# Shaping a nanobody for a MerR family regulator

How does a binder grip a surface where acids, bases and greasy side chains sit side by side? A charge that suits one neighbor may repel the next. That is the problem posed by this mostly helical site on a MerR family transcriptional regulator from the Brucella/Ochrobactrum group.

Target sequence: MSMMTKREFLATSGLKGGTLEIWLRQEWIIPKRTAEGAVTFSDADIARARLIKELKKDFGANDAGVDVILHLLDQLHGMRRSLELLRVTLVEDRAKHGE

Starting nanobody: QVQLQESGGGLVQPGGSLTLSCAASGYTFSRYVTGWFRQAPGKENEGVAAINPNGIFTTYADSVKGRFTISRDNAKDTVYLRMNSLKPEDTAIYYCASAGAGPYVGSEYEYWGQGTQVTVSS

This is the structural model for those sequences.
């Protein structure tokens, strides 16, 4: 998974800067932050941006509908991440990355 | 600036209780999974408990089920670990960590605290 700057993210996603600023404010896209607080984007953010576009364009969802759907997806993936904490050997991943 | 700060560790007798707290800042805590991990001397880091962004779904390692309870207060950006019936084998540095709940995230937690020591000894 590669991390990208805001400029790189806009180029890759095809979003306009103004649209991204709105979606960030609405918390529809929640990028990772470094320890210093700088914002970085990943392939997950690209996929999420594509999903939002599809919901609005292809399914005609209004803002409230998009917000509900994104919240539900976050809870679903949160359950997966919570279960994976106990199944995945974080020891193995840390050993491979030298953490 | 992203910070996770643990507190509440200390020395306790076997059978005793402690409650750990983890205060988060600098990110959208309420949208993240948060968990507790621990590392005992000479052992690998292990997951202890995790809690969903909305606080409803929780999971626990088998070794702590029935003794530990994870909870969160999204209004205070804080996660807690209530530890009861402590055993010497619970002695470890305890870390809180947060991960994004969205799709396509790896198995890694993105934000980590510095840890708080829990020592269970007579």
């Amino acid at each position: 998974m590669s991390m990208m700057t805001k400029r790189e993210f806009l180029a890759t996603s095809g979003l306009k800067g103004g649209t991204l600023e709105i979606w960030l404010r609405q918390e529809w896209i929640i990028p990772k932050r470094t320890a210093e607080g700088a914002v970085t984007f990943s392939d997950a953010d690209i996929a999420r941006a594509r999903l939002i576009k599809e919901l609005k364009k292809d399914f005609g969802a209004n803002d409230a509908g998009v917000d509900v759907i994104l919240h539900l997806l976050d809870q679903l993936h949160g359950m997966r991440r919570s279960l994976e904490l106990l199944r995945v050997t974080l020891v193995e991943d840390r050993a491979k990355h030298g953490e | 600036q992203v910070q996770l700060q643990e507190s509440g560790g200390g020395l306790v007798q076997p059978g005793g209780s402690l409650t750990l707290s983890c205060a988060a800042s600098g990110y959208t805590f309420s949208r993240y999974v948060t968990g507790w991990f621990r590392q005992a001397p000479g052992k690998e880091n292990e997951g202890v408990a995790a809690i969903n962004p909305n606080g409803i779904f929780t999971t626990y390692a088998d070794s702590v089920k029935g003794r530990f309870t994870i909870s969160r207060d999204n209004a205070k950006d804080t996660v807690y670990l209530r530890m009861n019936s402590l055993k010497p084998e619970d002695t470890a540095i305890y870390y809180c960590a947060s991960a994004g709940a969205g799709p396509y995230v790896g198995s890694e937690y993105e934000y980590w605290g510095q840890g708080t020591q829990v020592t269970v000894s007579s």

Every structure and outcome here is a prediction, with no affinity measurement behind it. Numbering runs sequentially along each chain, without an antibody scheme. Changes are always in the binder, and each mutant is compared with the parent sequence, the best design up to that point.

## P103R and G106S

Q: In CDR3, Pro103 rests against target His77, and Gly106 grazes target Arg81. Which way does binding move with P103R and G106S?

A: Predicted binding stays about flat, so the parent stands. Arg103 hydrogen-bonds to the target's Ile30 backbone, and Ser106 gains a backbone hydrogen bond with Arg81. Binder Tyr104 loses its contacts, however, perhaps cancelling the gains.

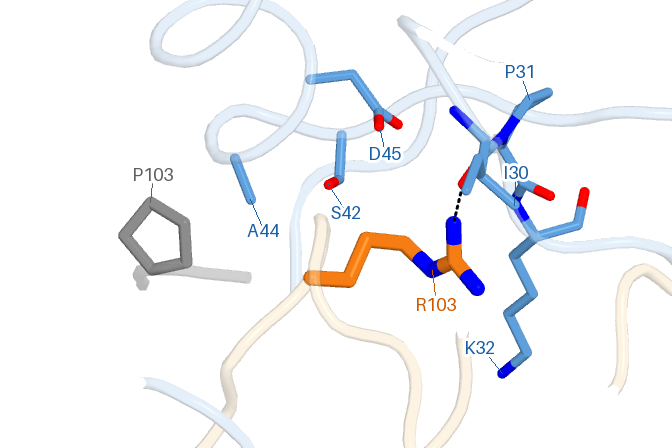
P103R near target Ile30, Lys32 and Ala44, with the old binder overlaid on the new pose (old side chain gray, new orange, target residues blue). Only one of the repeated predictions is pictured each time, with dashes for its possible hydrogen bonds; the discussion ignores those that don't recur across predictions.

## N54Q and E110Y

Q: CDR2's Asn54 hydrogen-bonds to target Gln75, and CDR3's Glu110 lies against target Lys32. Do N54Q and E110Y hurt binding?

A: Yes, predicted binding suffers, and the parent stays. No reliable pose emerges, though removing an acid beside a lysine is one plausible cost.

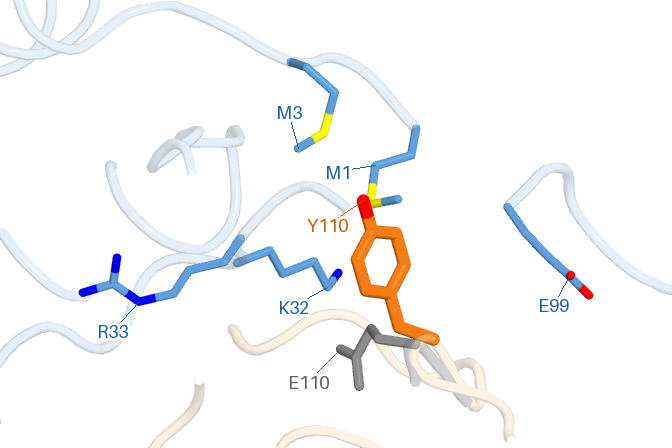
E110Y near target Lys32 and Arg33.

## Y104F and Y111T

Q: In CDR3, Tyr104 touches target Ala44 and Ala47, while Tyr111 hydrogen-bonds to the target's Arg33 backbone. Do Y104F and Y111T improve or worsen binding?

A: They worsen predicted binding and are dropped. Both remove a phenolic hydroxyl, but the pose is too uncertain to show whether that matters.

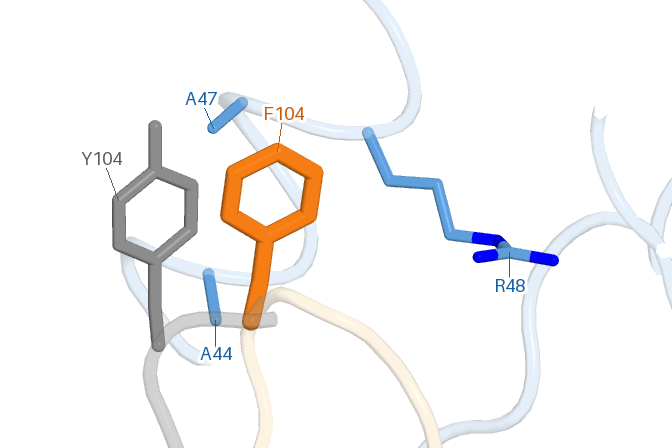
Y104F near target Ala44, Ala47 and Arg48.

## G102V and Y111R

Q: CDR3's Gly102 brushes target Asp74 and His77, and Tyr111 bonds to the target's Arg33 backbone. How do G102V and Y111R change binding?

A: They erode predicted binding, so neither is kept. The pose is unresolved, but branched valine may restrict a loop that needs glycine's flexibility.

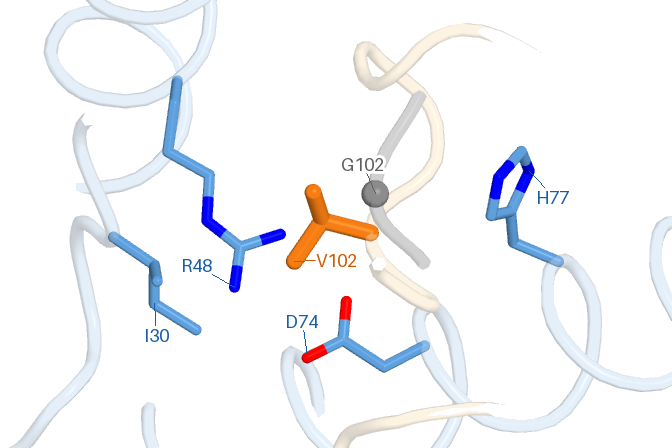
G102V near target Asp74 and His77.

## Y32K and E110Y

Q: CDR1's Tyr32 skims target Ile30 and Pro31, and Glu110 meets target Lys32. Suppose Y32K and E110Y are introduced: what happens?

A: Binding is expected to weaken, and the parent remains. No trustworthy pose results. Both mutants carrying E110Y lose ground, although neither isolates it.

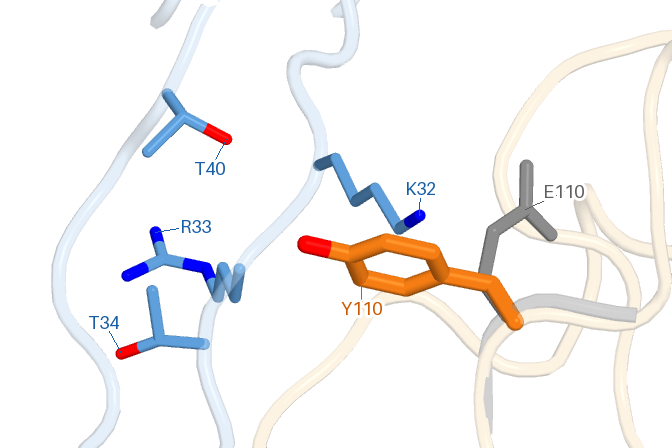
E110Y near target Lys32 and Arg33, overlaid on the parent's pose.

## G100R and Y104E

Q: In CDR3, Gly100 makes a backbone hydrogen bond with target Arg81, and Tyr104 sits against target Ala44 and Ala47. Is the G100R, Y104E mutant a poorer binder?

A: No, it is predicted to bind far better and becomes the parent sequence. Arg100 keeps the Arg81 bond, adds a salt bridge to target Asp45 and hydrogen-bonds to the Ile30 backbone. Glu104 forms salt bridges with target Lys32 and Arg81, plus a backbone hydrogen bond with Arg80.

The pair probably succeeds by matching the site's mixed charges. Arg100 also approaches the like-charged Lys32, a cost Glu104 may offset. Neither change can take sole credit.

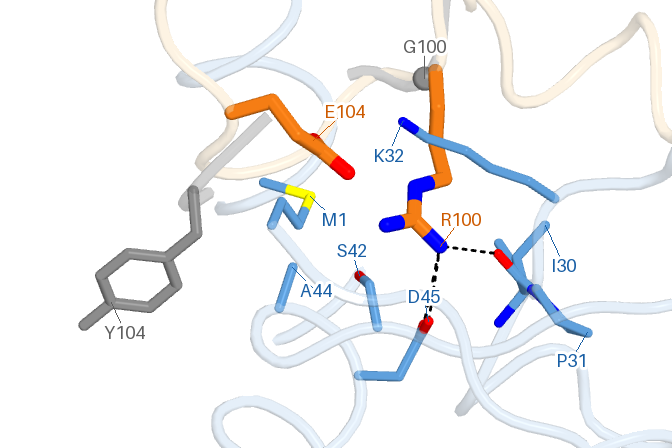
G100R and Y104E near target Ile30, Lys32 and Asp45.

## A50N and E104D

Q: CDR2's Ala50 nestles against target Ser82 and Leu85, and Glu104 pairs with target Lys32 and Arg81. Which way does binding move with A50N and E104D?

A: Sharply downward in the prediction, so the parent stays. Asp104 makes neither salt bridge, and polar Asn50 loses Leu85. Aspartate keeps the charge but is one carbon shorter, which suggests that reach matters.

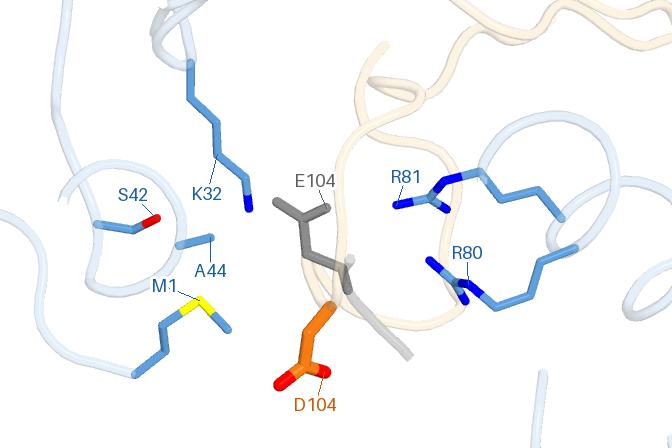
E104D near target Lys32, Arg80 and Arg81.

## V33I and E104Y

Q: CDR1's Val33 touches target Gly78 and Ser82, and Glu104 holds its salt bridges. Do V33I and E104Y hurt binding?

A: Yes, predicted binding suffers badly, and both are discarded. Ile33 trades target Ser82 for Arg81. The restored Tyr104 touches target Ala44 and hydrogen-bonds to Asp45, but a neutral ring probably cannot replace the lost charge pairing.

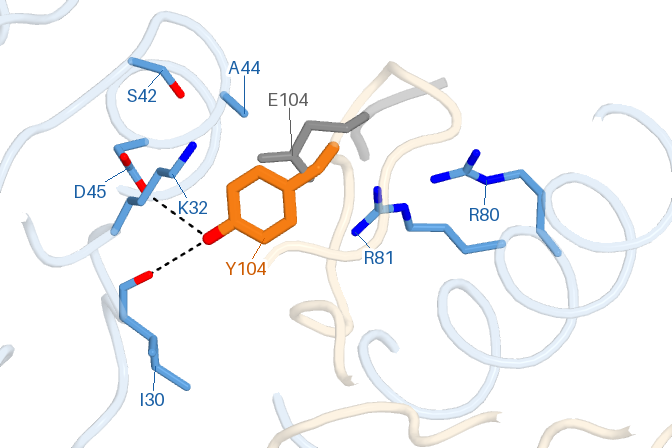
E104Y near target Lys32, Ala44 and Asp45.

## A50R and E104S

Q: Ala50 adjoins target Ser82 and Leu85, and Glu104 reaches target Lys32 and Arg81. Do A50R and E104S improve or worsen binding?

A: They greatly worsen predicted binding, leaving the parent in place. No dependable pose appears. Serine lacks both charge and reach, while arginine may crowd alanine's small space.

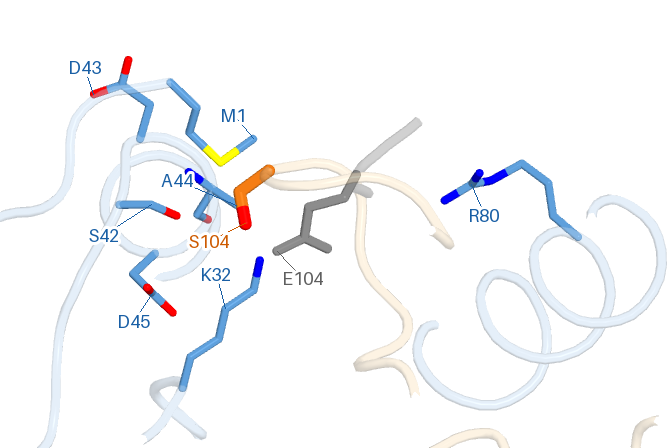
E104S near target Lys32 and Arg80, overlaid on the parent's pose.

## P53L and G106H

Q: CDR2's Pro53 leans on target Gln75, and Gly106 grazes target Arg81 and Glu84. How do P53L and G106H change binding?

A: They boost predicted binding, and this mutant becomes the parent sequence. Leu53 settles against target Asp74, His106 only brushes Glu84, and binder Val33 gains contact with target Arg81. Binder Asn52 and Asn54 each lose a hydrogen bond, so the contacts do not readily explain the gain.

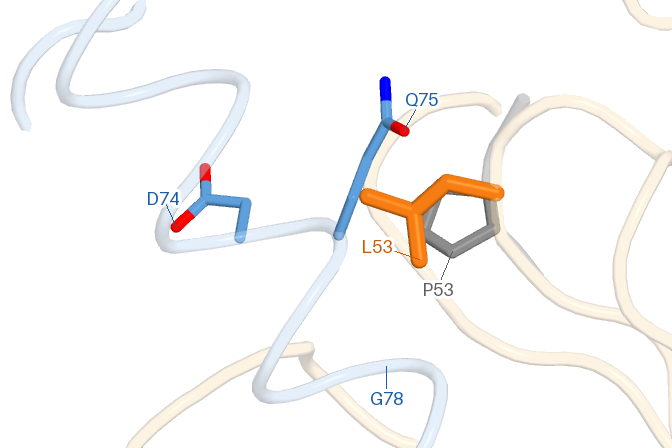
P53L near target Asp74, Gln75 and Gly78.

## R31I and N52Q

Q: CDR1's Arg31 forms salt bridges with target Glu27 and Asp74. CDR2's Asn52 bonds to the target's Gln75 backbone and touches Gly78 and Met79. What happens with R31I and N52Q?

A: Binding is expected to weaken greatly, so the parent stands. Gln52 keeps its partners and adds a hydrogen bond, but Ile31 touches only target Ile30. Binder Arg100 also loses its bridge to target Asp45. The missing charge pairs are the likeliest cause.

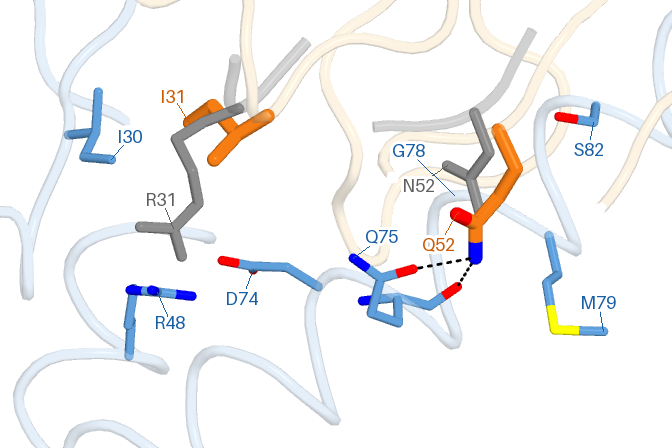
N52Q and R31I near target Ile30, Asp74 and Gln75.

## G35L and S107T

Q: CDR1's Gly35 skims target Leu85, and CDR3's Ser107 makes a backbone hydrogen bond with target Arg81. Is the G35L, S107T mutant a poorer binder?

A: Yes, it is predicted to be poorer and is set aside. Leu35 meets Leu85, but Thr107 and binder Tyr109 both lose hydrogen bonds with Arg81. The added hydrophobic contact apparently cannot compensate.

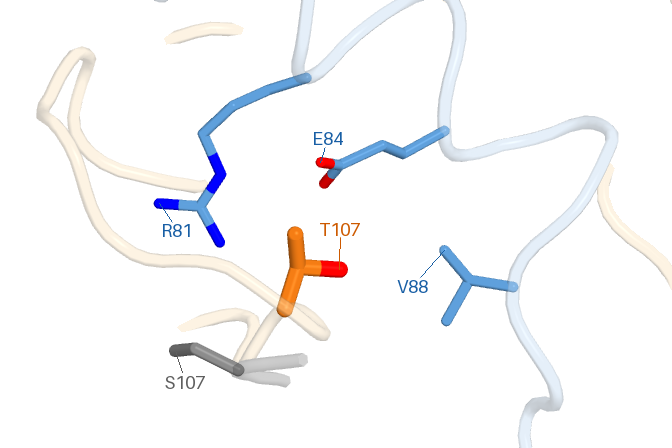
S107T near target Arg81, Glu84 and Val88.

## A101H and E108Y

Q: In CDR3, Ala101 rests on target Asp74, and Glu108 makes a backbone hydrogen bond with target Arg81. Which way does binding move with A101H and E108Y?

A: Steeply downward in the prediction, and the parent stays. The pose is uncertain, but two rings may be too bulky for a loop lying so close to the helix.

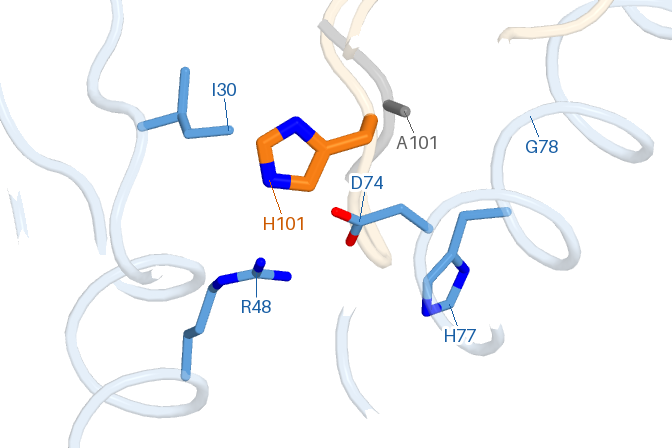
A101H near target Asp74, His77 and Gly78.

## N52K and S107Y

Q: Asn52 bonds to the target's Gln75 backbone, and Ser107 to target Arg81. Do N52K and S107Y hurt binding?

A: Yes, predicted binding suffers heavily, so neither is kept. No credible pose results. Larger side chains could disturb either hydrogen bond.

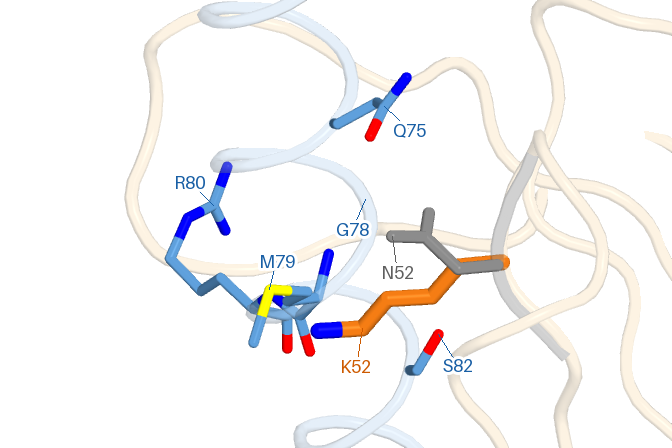
N52K near target Gln75, Gly78 and Met79, overlaid on the parent's pose.

## Y27D and G102L

Q: CDR1's Tyr27 brushes target Arg33, and Gly102 now makes backbone hydrogen bonds with target His77 and Arg80. Do Y27D and G102L improve or worsen binding?

A: They worsen predicted binding greatly and are dropped. Asp27 finds no steady partner, Leu102 loses both bonds, and binder Arg31 loses its bridge to target Asp74. As with valine, a side chain at 102 may distort the loop.

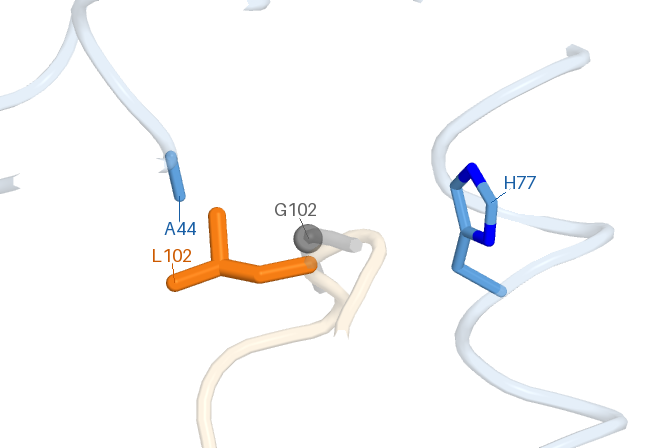
G102L near target Ala44 and His77.

## A99L and R100K

Q: CDR3's Ala99 grazes target Arg81, and Arg100 engages target Ile30, Lys32, Asp45 and Arg81. How do A99L and R100K change binding?

A: They erode predicted binding, so the parent remains. Leu99 lies against Arg81, and Lys100 keeps the salt bridge and hydrogen bonds but leaves Lys32. Binder Val2 loses a backbone bond to target Ala35, hinting at a shifted fit, though the cause is unclear.

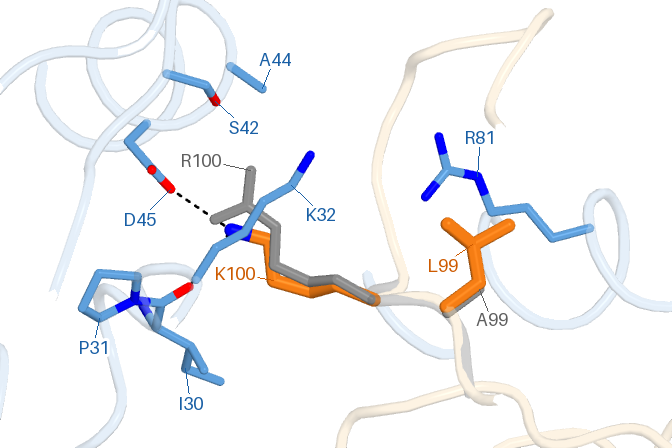
R100K and A99L near target Ile30, Asp45 and Arg81.

## N52H and F57V

Q: In CDR2, Asn52 bonds to the target's Gln75 backbone, and Phe57 covers target Met79, Ser82 and Leu83. What happens with N52H and F57V?

A: Binding is expected to weaken greatly, and the parent stands. No reliable pose emerges, but valine probably covers less of this greasy patch than phenylalanine does.

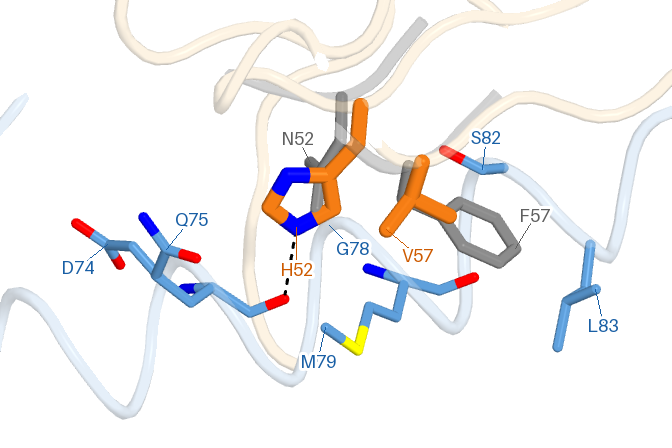
N52H and F57V near target Gln75, Met79 and Leu83.

## The resulting design

The best design carries P53L, G100R, Y104E and G106H. It is predicted to bind far better than the start, with moderate confidence in the modelled interface.

Final sequence: QVQLQESGGGLVQPGGSLTLSCAASGYTFSRYVTGWFRQAPGKENEGVAAINLNGIFTTYADSVKGRFTISRDNAKDTVYLRMNSLKPEDTAIYYCASARAGPEVHSEYEYWGQGTQVTVSS

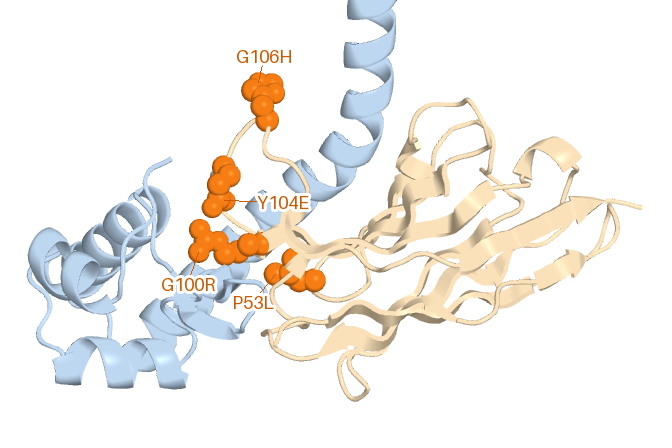
The final complex, with the target pale blue, the binder pale orange and changed side chains as orange spheres.

## What this target wants

The predictions favor long, complementary charges: binder Arg31 facing target Glu27 and Asp74, Arg100 facing Asp45, and Glu104 and Glu110 facing Lys32. They also favor a CDR3 that hugs the helix, with small residues at 101, 102 and 107 and backbone-mediated hydrogen bonds to target His77, Arg80 and Arg81.

Along that helix, binder Val33, Phe37, Ala50 and Phe57 supply nonpolar contact from target Gly78 to Leu85, and Asn52 bonds to the target's Gln75 backbone. Binder Leu53 and His106 are favored together, for unclear reasons.

The predictions argue against shortening or neutralizing Glu104, stripping Arg31's charge, replacing Asn52, or adding bulk at 50, 101, 102 or 107. Every mutant carries two changes, so these single-position preferences remain inferences.